Side-chain recognition between a minibinder and a Sphingomonas DUF6265 protein

The target is a DUF6265 domain-containing protein from Sphingomonas, shown as what may be a single domain: MLLLLASLTLDARQPDLGWLAGHWCTEPKNGTVICDSWAPMDKGVMHGKNISRTGGTVRTNETMTITVDELGMVFHAEPANQAPGDFRMATFDPAARSVTFEERSHDYPQRVRYRREGEKLLAEISMLDGSKAVRWTFHRTLE

Its site combines strands bearing both hydrophobic and polar side chains with largely polar loops. The starting minibinder has 63 residues: DIEEVQEKIKAAAQEEYPNAEIEFDEDDEGHVDTGIITIGDEEYDILGYVNKQTQNPRFYILD

This is the structural model for those sequences.
């Protein structure tokens, strides 16, 4: 029998989150700016960090990774002083520059969303049904 | 216990904003609670929760 399973790898199906990479900060609110930074995908992993900056003081709120595997992507969160968690990619729309990660077994959040609109990055966390949502509008910055 | 959850969220918020006043919505009964936080003369929506594994609170100031 022929080895017809010499597979043609279809690279066009690999998720591309290049639009997420960059440095993203909110407008100041009560003297505080919140920033997400995402390194470009390298060897199947993107590294992220969320910080708060108030005056000259910076606090790291969370570190994150997005890892590509054979089923898609996994968002891994390590919030400061909280249990780490994994969310599997549930939707991915490259034309809309949006991605949703979900895990129904978490207490909160159960859903993490990102969407890029030009130089804005929109982020949302919530329960799976969209309730108890927290939203950020980030603007691209140089650092 | 919802009162314990709310007290932990208040304490976490007041650690960062010592004179803040927090009033939770009456219809919240889960481990994720919403309400109003007053910092100085400014009011904001707040969302807080207590992680079931670590028992540590976290909060977000909305708006």
């Amino acid at each position: 029998m022929l080895l017809l399973l010499a597979s043609l790898t279809l690279d066009a199906r690999q998720p591309d989150l290049g639009w997420l990479a960059g440095h993203w900060c909110t407008e100041p609110k009560n003297g505080t700016v919140i920033c997400d930074s995402w390194a470009p995908m390298d060897k199947g992993v993107m590294h992220g960090k969320n910080i708060s900056r108030t005056g000259g003081t910076v606090r790291t709120n969370e570190t994150m990774t997005i890892t590509v595997d054979e089923l898609g992507m996994v968002f891994h969160a390590e919030p400061a002083n909280q249990a780490p968690g994994d969310f599997r990619m549930a939707t991915f729309d490259p034309a809309a520059r949006s991605v949703t990660f979900e895990e129904r077994s978490h207490d909160y959040p159960q859903r993490v969303r990102y969407r890029r609109e030009g130089e804005k990055l929109l982020a949302e966390i919530s329960m799976l049904d969209g309730s108890k949502a927290v939203r950020w509008t980030f603007h691209r910055t140089l650092e | 216990d919802i009162e314990e959850v709310q007290e932990k969220i208040k304490a976490a918020a007041q650690e960062e904003y010592p004179n803040a006043e927090i009033e939770f919505d009456e219809d919240d009964e889960g481990h994720v609670d919403t309400g109003i936080i007053t910092i100085g003369d400014e009011e904001y929506d707040i969302l807080g929760y207590v992680n079931k594994q670590t028992q540590n609170p976290r909060f977000y100031i909305l708006d």

The binder's strands lie against target Y108, I125, V134 and W136, with further contacts to target K29, R59, E62, Q82, D107 and K132. Every structure and every effect on binding described here comes from computation, not experiment. Each variant is built on the incumbent, the best design so far, and its mutations are carried forward only if it takes that place.

The first variant is Y49→R/Y60→V. Binder Y49 rests on target Y108, and binder Y60 covers target I125, V134 and W136. The predicted effect is strongly negative. No reliable binding mode emerges, which suggests that at least one of these rings supplies important hydrophobic packing.

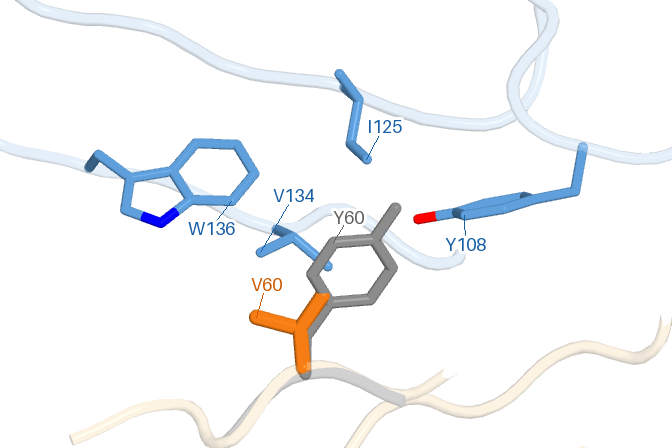
Y60→V overlaid on the incumbent's pose near target Y108, I125, V134 and W136, with the old side chain gray, the new one orange and target residues blue. In every panel, a dashed line is a polar contact in that particular model; the text counts only contacts that most of the models share.

L47→F/Y60→D changes the same Y60 along with binder L47, which nestles among target Y108, K132 and V134. The variant badly underperforms in silico, and its placement is uncertain. Burying a carboxylate on a hydrophobic patch is probably costly, though the bulkier phenylalanine may contribute.

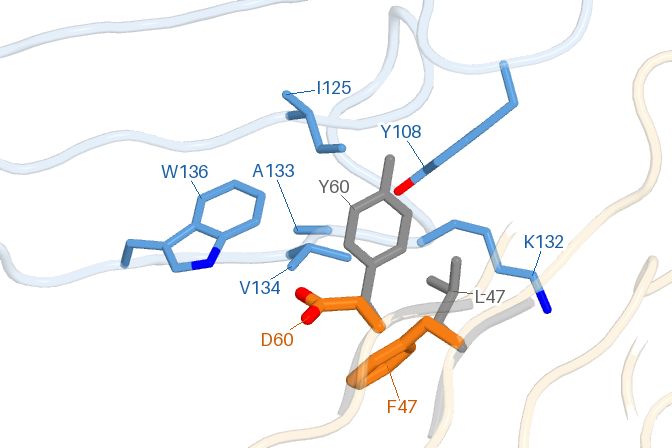
L47→F/Y60→D overlaid on the incumbent's pose, with target Y108, I125, K132, V134 and W136.

In T34→S/R58→E, the threonine only grazes target K132, while the arginine forms a salt bridge with target E62 and leans on Q82. The modelled interface deteriorates sharply. Binder S34 hydrogen-bonds to target K132, but the pose shifts and binder E58 scarcely reaches target Q82 and A83. Repulsion from target E62 is a plausible cause.

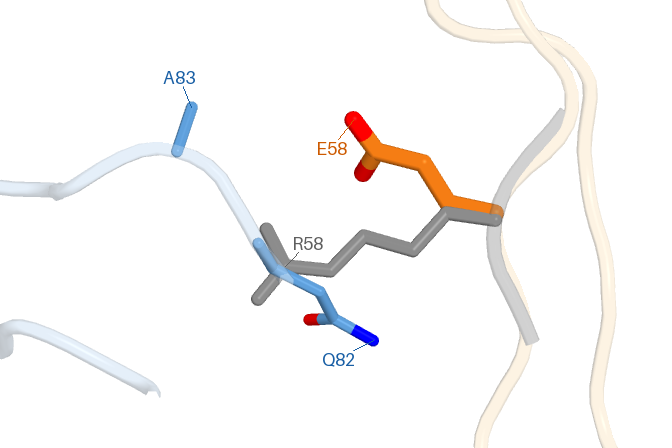
R58→E near target Q82 and A83, with the incumbent overlaid on the variant's pose.

L47→I/N56→I alters the leucine beside target Y108 and an asparagine that hydrogen-bonds to the backbone of target N81. The pair is predicted to destabilize the complex greatly. Binder I47 keeps target K132 and V134 but misses Y108. Binder I56 retains its backbone bond to target Q82 but merely packs against N81. Either loss could matter.

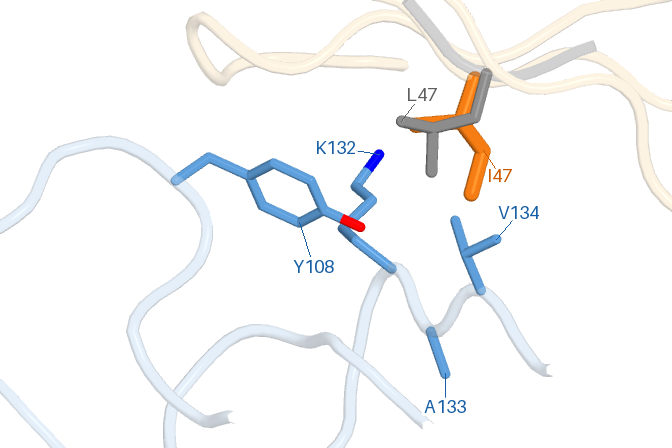
L47→I with target Y108, K132, A133 and V134.

N51→S/Y60→N replaces a hydrogen-bond partner of target Q82 and the ring over target I125, V134 and W136. The predicted effect is large and negative, with no dependable pose. Removal of binder Y60 is again a likely cause, although it is not isolated.

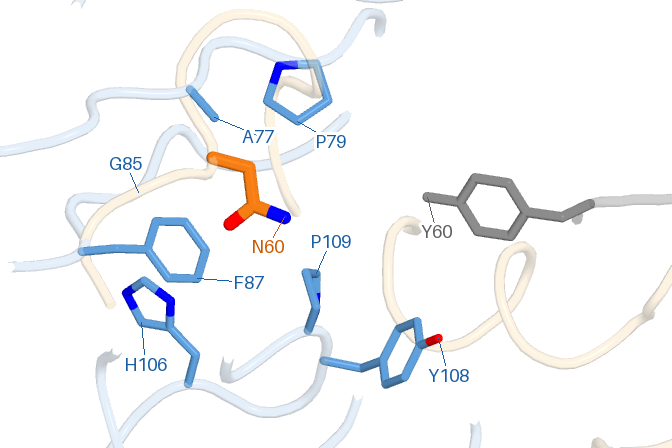
Y60→N overlaid on the incumbent's pose, with target residues including P79, F87, H106 and Y108.

Y44→F/L62→F puts phenylalanines where the binder touches target K29 and V134, respectively. This variant underperforms in silico. Both contacts survive and binder F44 adds target N30, but binder N51 loses its hydrogen bond to target Q82 and binder T54 its packing there. These indirect losses may outweigh the gains.

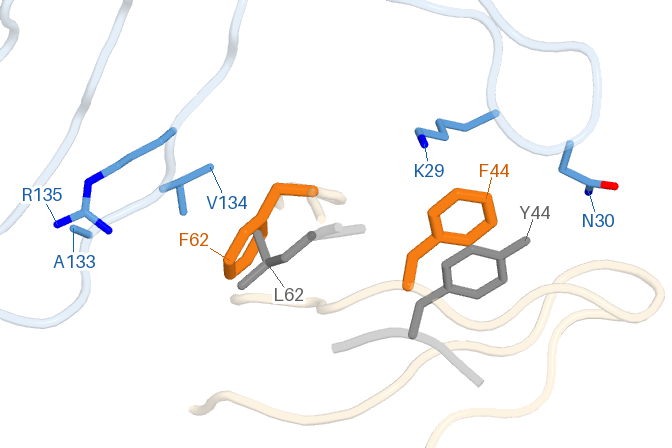
Y44→F/L62→F with target K29, N30, A133, V134 and R135.

Y17→Q/R58→V exchanges a tyrosine that brushes target N30 and T32 and the arginine paired with target E62. The modelled interface deteriorates severely. Binder Q17 finds no lasting contact, and binder V58 still meets target Q82 but cannot form the salt bridge, which may account for part of the decline.

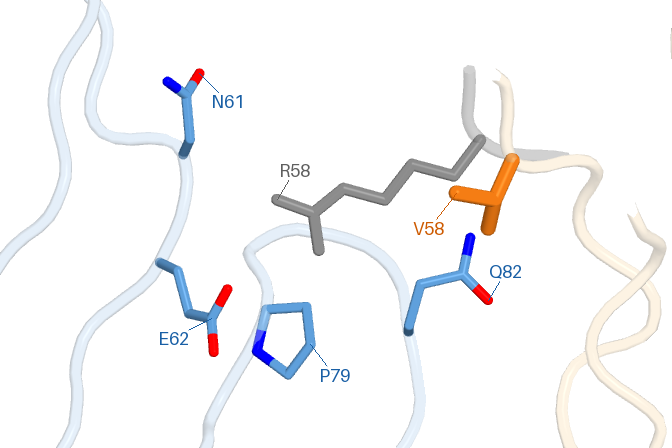
R58→V with target N61, E62, P79 and Q82.

E16→H/R58→L acts on the binder's salt bridges to target R59 and E62, respectively. The predicted effect is negative. Binder H16 hydrogen-bonds to target R59, and binder L58 lies against target Q82. Packing at position 58 again seems an incomplete substitute for charge pairing.

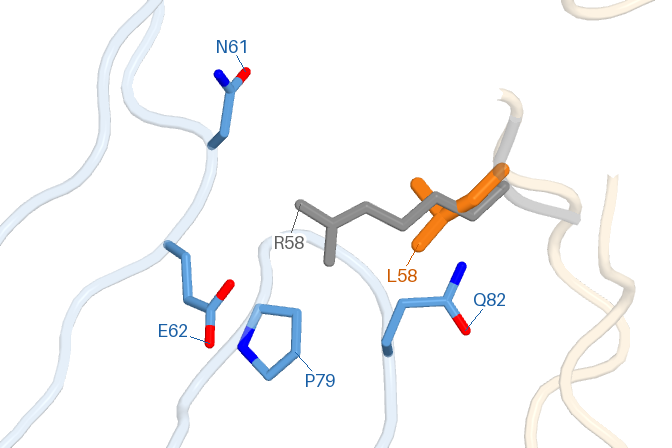
R58→L with target N61, E62, P79 and Q82.

N56→K/P57→V changes neighbours whose backbones both bond to target Q82, with the asparagine also bonding to target N81. It is predicted to destabilize the complex. Binder K56 keeps the backbone bond but only packs against target N81, and binder V57 makes little contact. Weaker hydrogen bonding along this target loop is the likely reason.

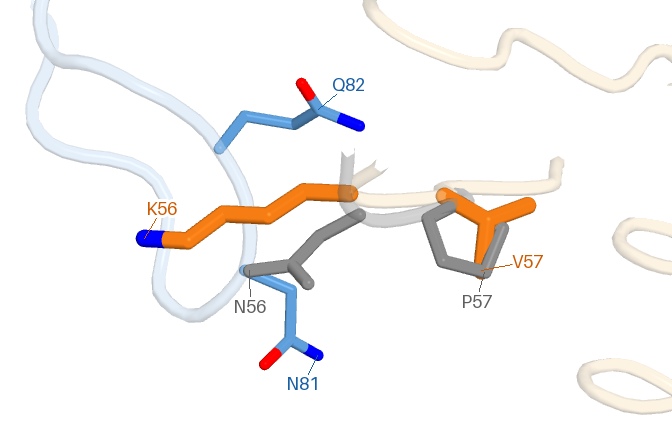
N56→K/P57→V with target N81 and Q82.

In K52→H/L62→I, the lysine contacts target D107 through packing and a backbone bond, and the leucine touches target V134. The modelled interface deteriorates. These contacts persist, and binder H52 even adds a hydrogen bond to target D107, so the contacts leave the result unexplained.

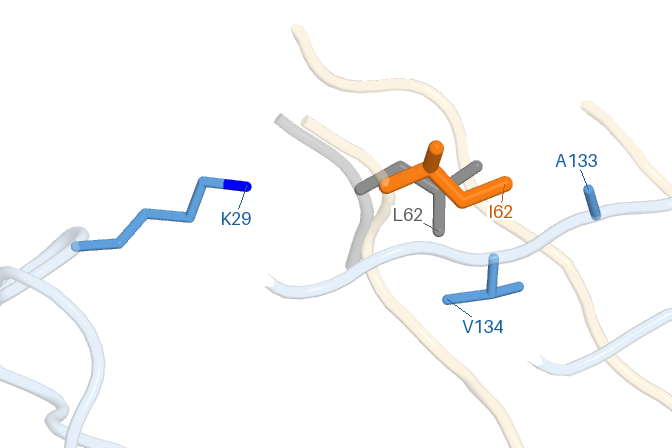
L62→I with target K29, A133 and V134.

E16→M/H31→S replaces the glutamate paired with target R59 and a histidine bonded to the backbone of target D107. The predicted effect is roughly neutral. Both new side chains only skim the target, while binder I39 and Y44 gain packing against target N30. The original contacts may be dispensable, or the gains may offset their loss. The incumbent stays.

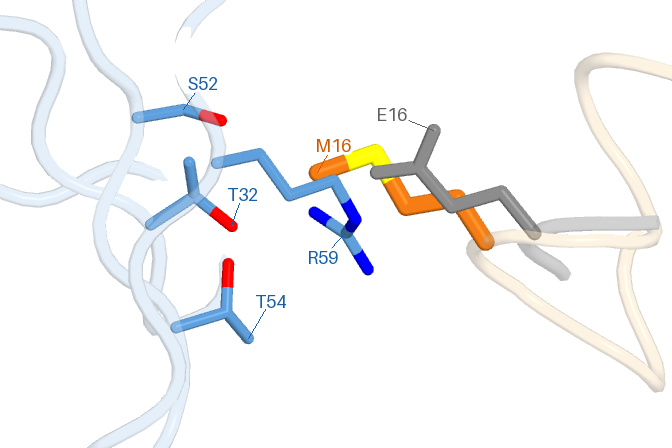
E16→M with target T32, S52, T54 and R59.

E16→Q/N51→Q turns the partners of target R59 and Q82 into glutamines. The variant underperforms by a wide margin in silico and cannot be placed reliably. Since losing the charge at binder position 16 is tolerated in the preceding variant, suspicion falls on the longer side chain at 51.

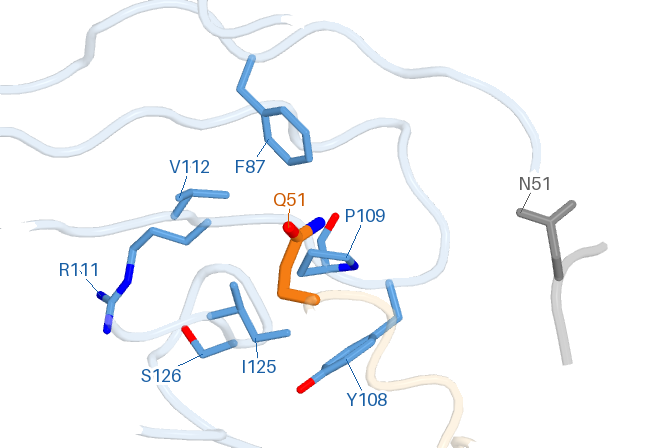
N51→Q overlaid on the incumbent's pose, with target residues including F87, Y108, R111 and I125.

H31→N/P57→N changes the histidine on target D107 and the proline whose backbone bonds to target Q82. A large destabilization of the complex is predicted. Neither asparagine makes more than glancing contact, and binder N51 and T54 also lose interactions with target Q82. Proline's rigidity may help to organize this region.

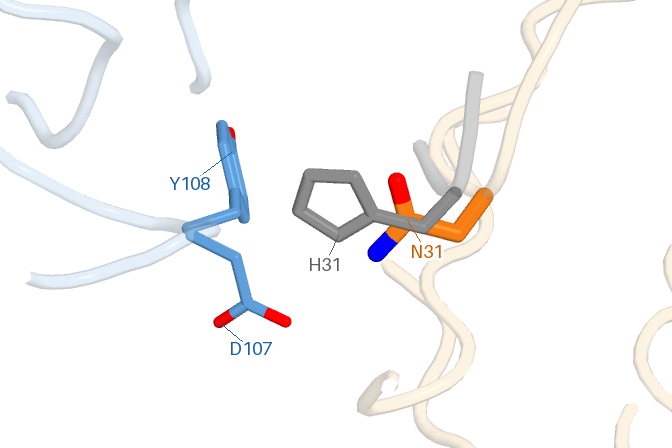
H31→N with target D107 and Y108.

Y17→H/L47→H replaces the tyrosine near target N30 and T32 and the leucine among target Y108, K132 and V134. The predicted effect is strongly negative. Binder H17 has no persistent partner, and binder H47, like isoleucine before it, misses target Y108. Leucine's shape and nonpolar tip appear to suit this spot.

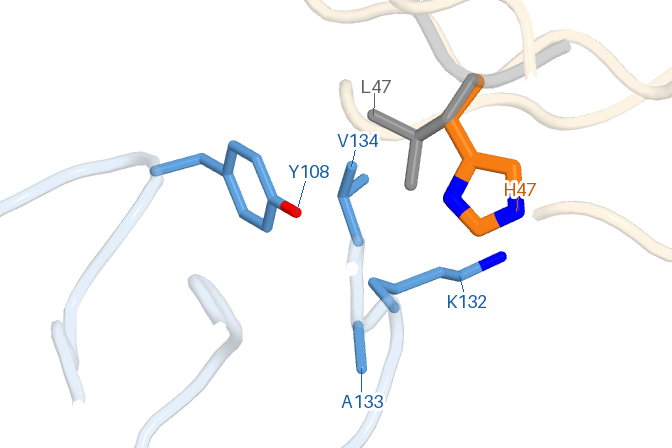
L47→H with target Y108, K132, A133 and V134.

In V32→I/N51→D, the valine sits against target Y108 and K132, and the asparagine hydrogen-bonds to target Q82. The modelled interface improves, and this variant becomes the incumbent. Binder I32 keeps the valine's contacts, while binder D51 packs against target Q82 without the hydrogen bond. Elsewhere, binder Y17 bonds to target T32, and binder I39 and Y44 reach target N30. Isoleucine may fill its space better, but neither mutation can be credited alone.

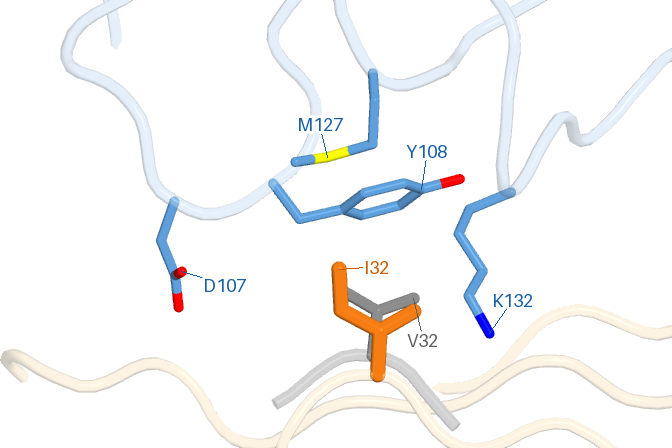
V32→I with target D107, Y108, M127 and K132.

E16→I/Y44→D exchanges the helix glutamate paired with target R59 and a strand tyrosine lying on target K29 and N30. The pair is predicted to stabilize the complex and is carried forward. Binder I16 packs against target T54 and R59, and binder D44 forms a salt bridge with target K29 and a hydrogen bond with N30. Charge pairing on this loop probably helps, while nonpolar packing may compensate for the helix's lost salt bridge.

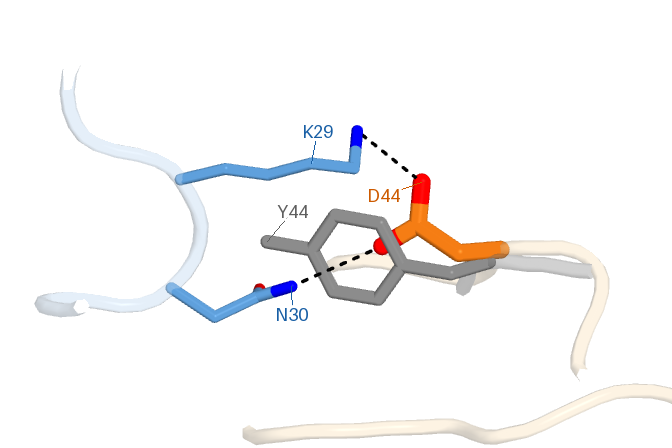
Y44→D with target K29 and N30.

L47→M/D51→M substitutes methionine for the leucine on target Y108, K132 and V134 and the aspartate on target Q82. In silico it greatly underperforms the incumbent, yielding no trustworthy pose. Long, flexible side chains may fit poorly at one or both positions.

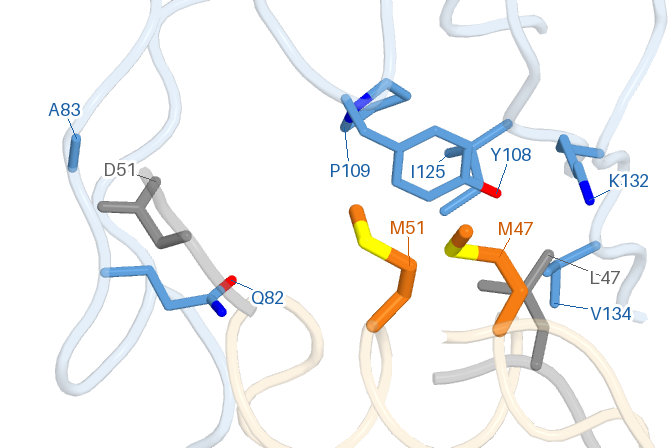
L47→M/D51→M overlaid on the incumbent's pose, with target Q82, A83, Y108, K132 and V134.

D28→N/H31→N alters binder loop residues: the aspartate now hardly reaches target K132, and the histidine bonds to and packs against target D107. The predicted effect is positive, making this the new incumbent. Binder N28 has no stable contact, binder N31 hydrogen-bonds to target D107, and binder D51 gains a bond to the backbone of target A83, a possible source of the benefit. The earlier result for H31→N/P57→N may therefore reflect the proline's loss or the different background.

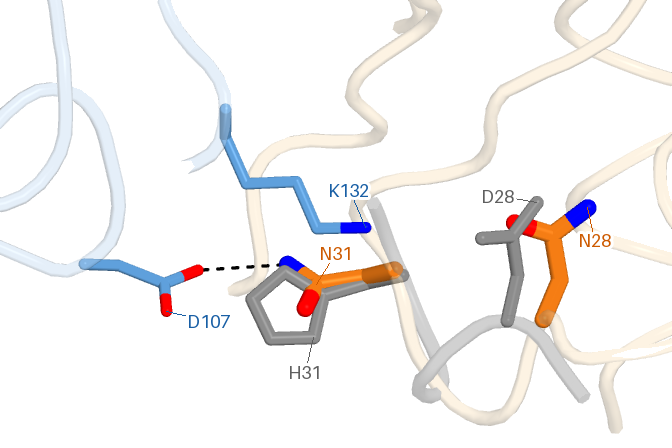
D28→N/H31→N with target D107 and K132.

K52→H/P57→Y replaces a lysine now salt-bridged to target D107 and a proline now only brushing target Q82. The modelled interface deteriorates markedly. Binder H52 nearly loses touch with target D107, binder Y49 loses its bond to that aspartate, and binder Y57 adds no substantial contact. Both the lost charge and the lost backbone constraint could contribute.

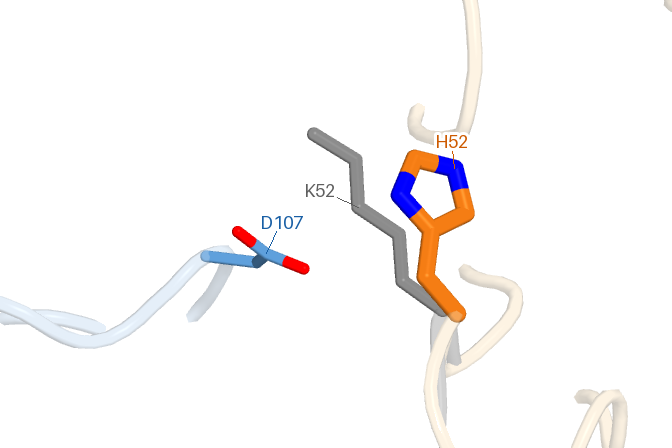
K52→H with target D107.

The best design overall carries E16→I/D28→N/H31→N/V32→I/Y44→D/N51→D. It far outperforms the start in silico, and its interface is predicted with confidence. Its sequence is: DIEEVQEKIKAAAQEIYPNAEIEFDEDNEGNIDTGIITIGDEEDDILGYVDKQTQNPRFYILD

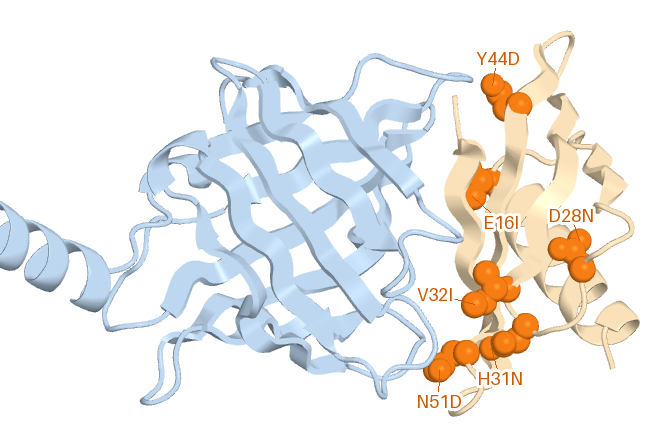
The final complex, with the target pale blue, the binder pale orange and side chains that differ from the start as orange spheres.

The predictions favor a binder with a closely fitted hydrophobic centre. This means tyrosine at binder position 60 over target I125, V134 and W136, with leucine at 47, tyrosine at 49 and isoleucine at 32 gathered around target Y108.

Around that centre they favor complementary charges: binder R58 for target E62, binder K52 for target D107, and binder D44 for target K29. The target loop from N81 to A83 is best served by the short polar side chains of binder D51 and N56, with proline retained at 57. Asparagine at binder position 31 can bond to target D107, and position 16 can be nonpolar, with isoleucine resting on target T54 and R59.

The predictions disfavor variants that put small or polar replacements at binder position 60, reshape the leucine at 47 or 62, lengthen the side chain at 51, remove the positive charge at 52 or 58, or replace N56 or P57. Because every variant changes a pair of residues, these preferences for individual positions remain inferences.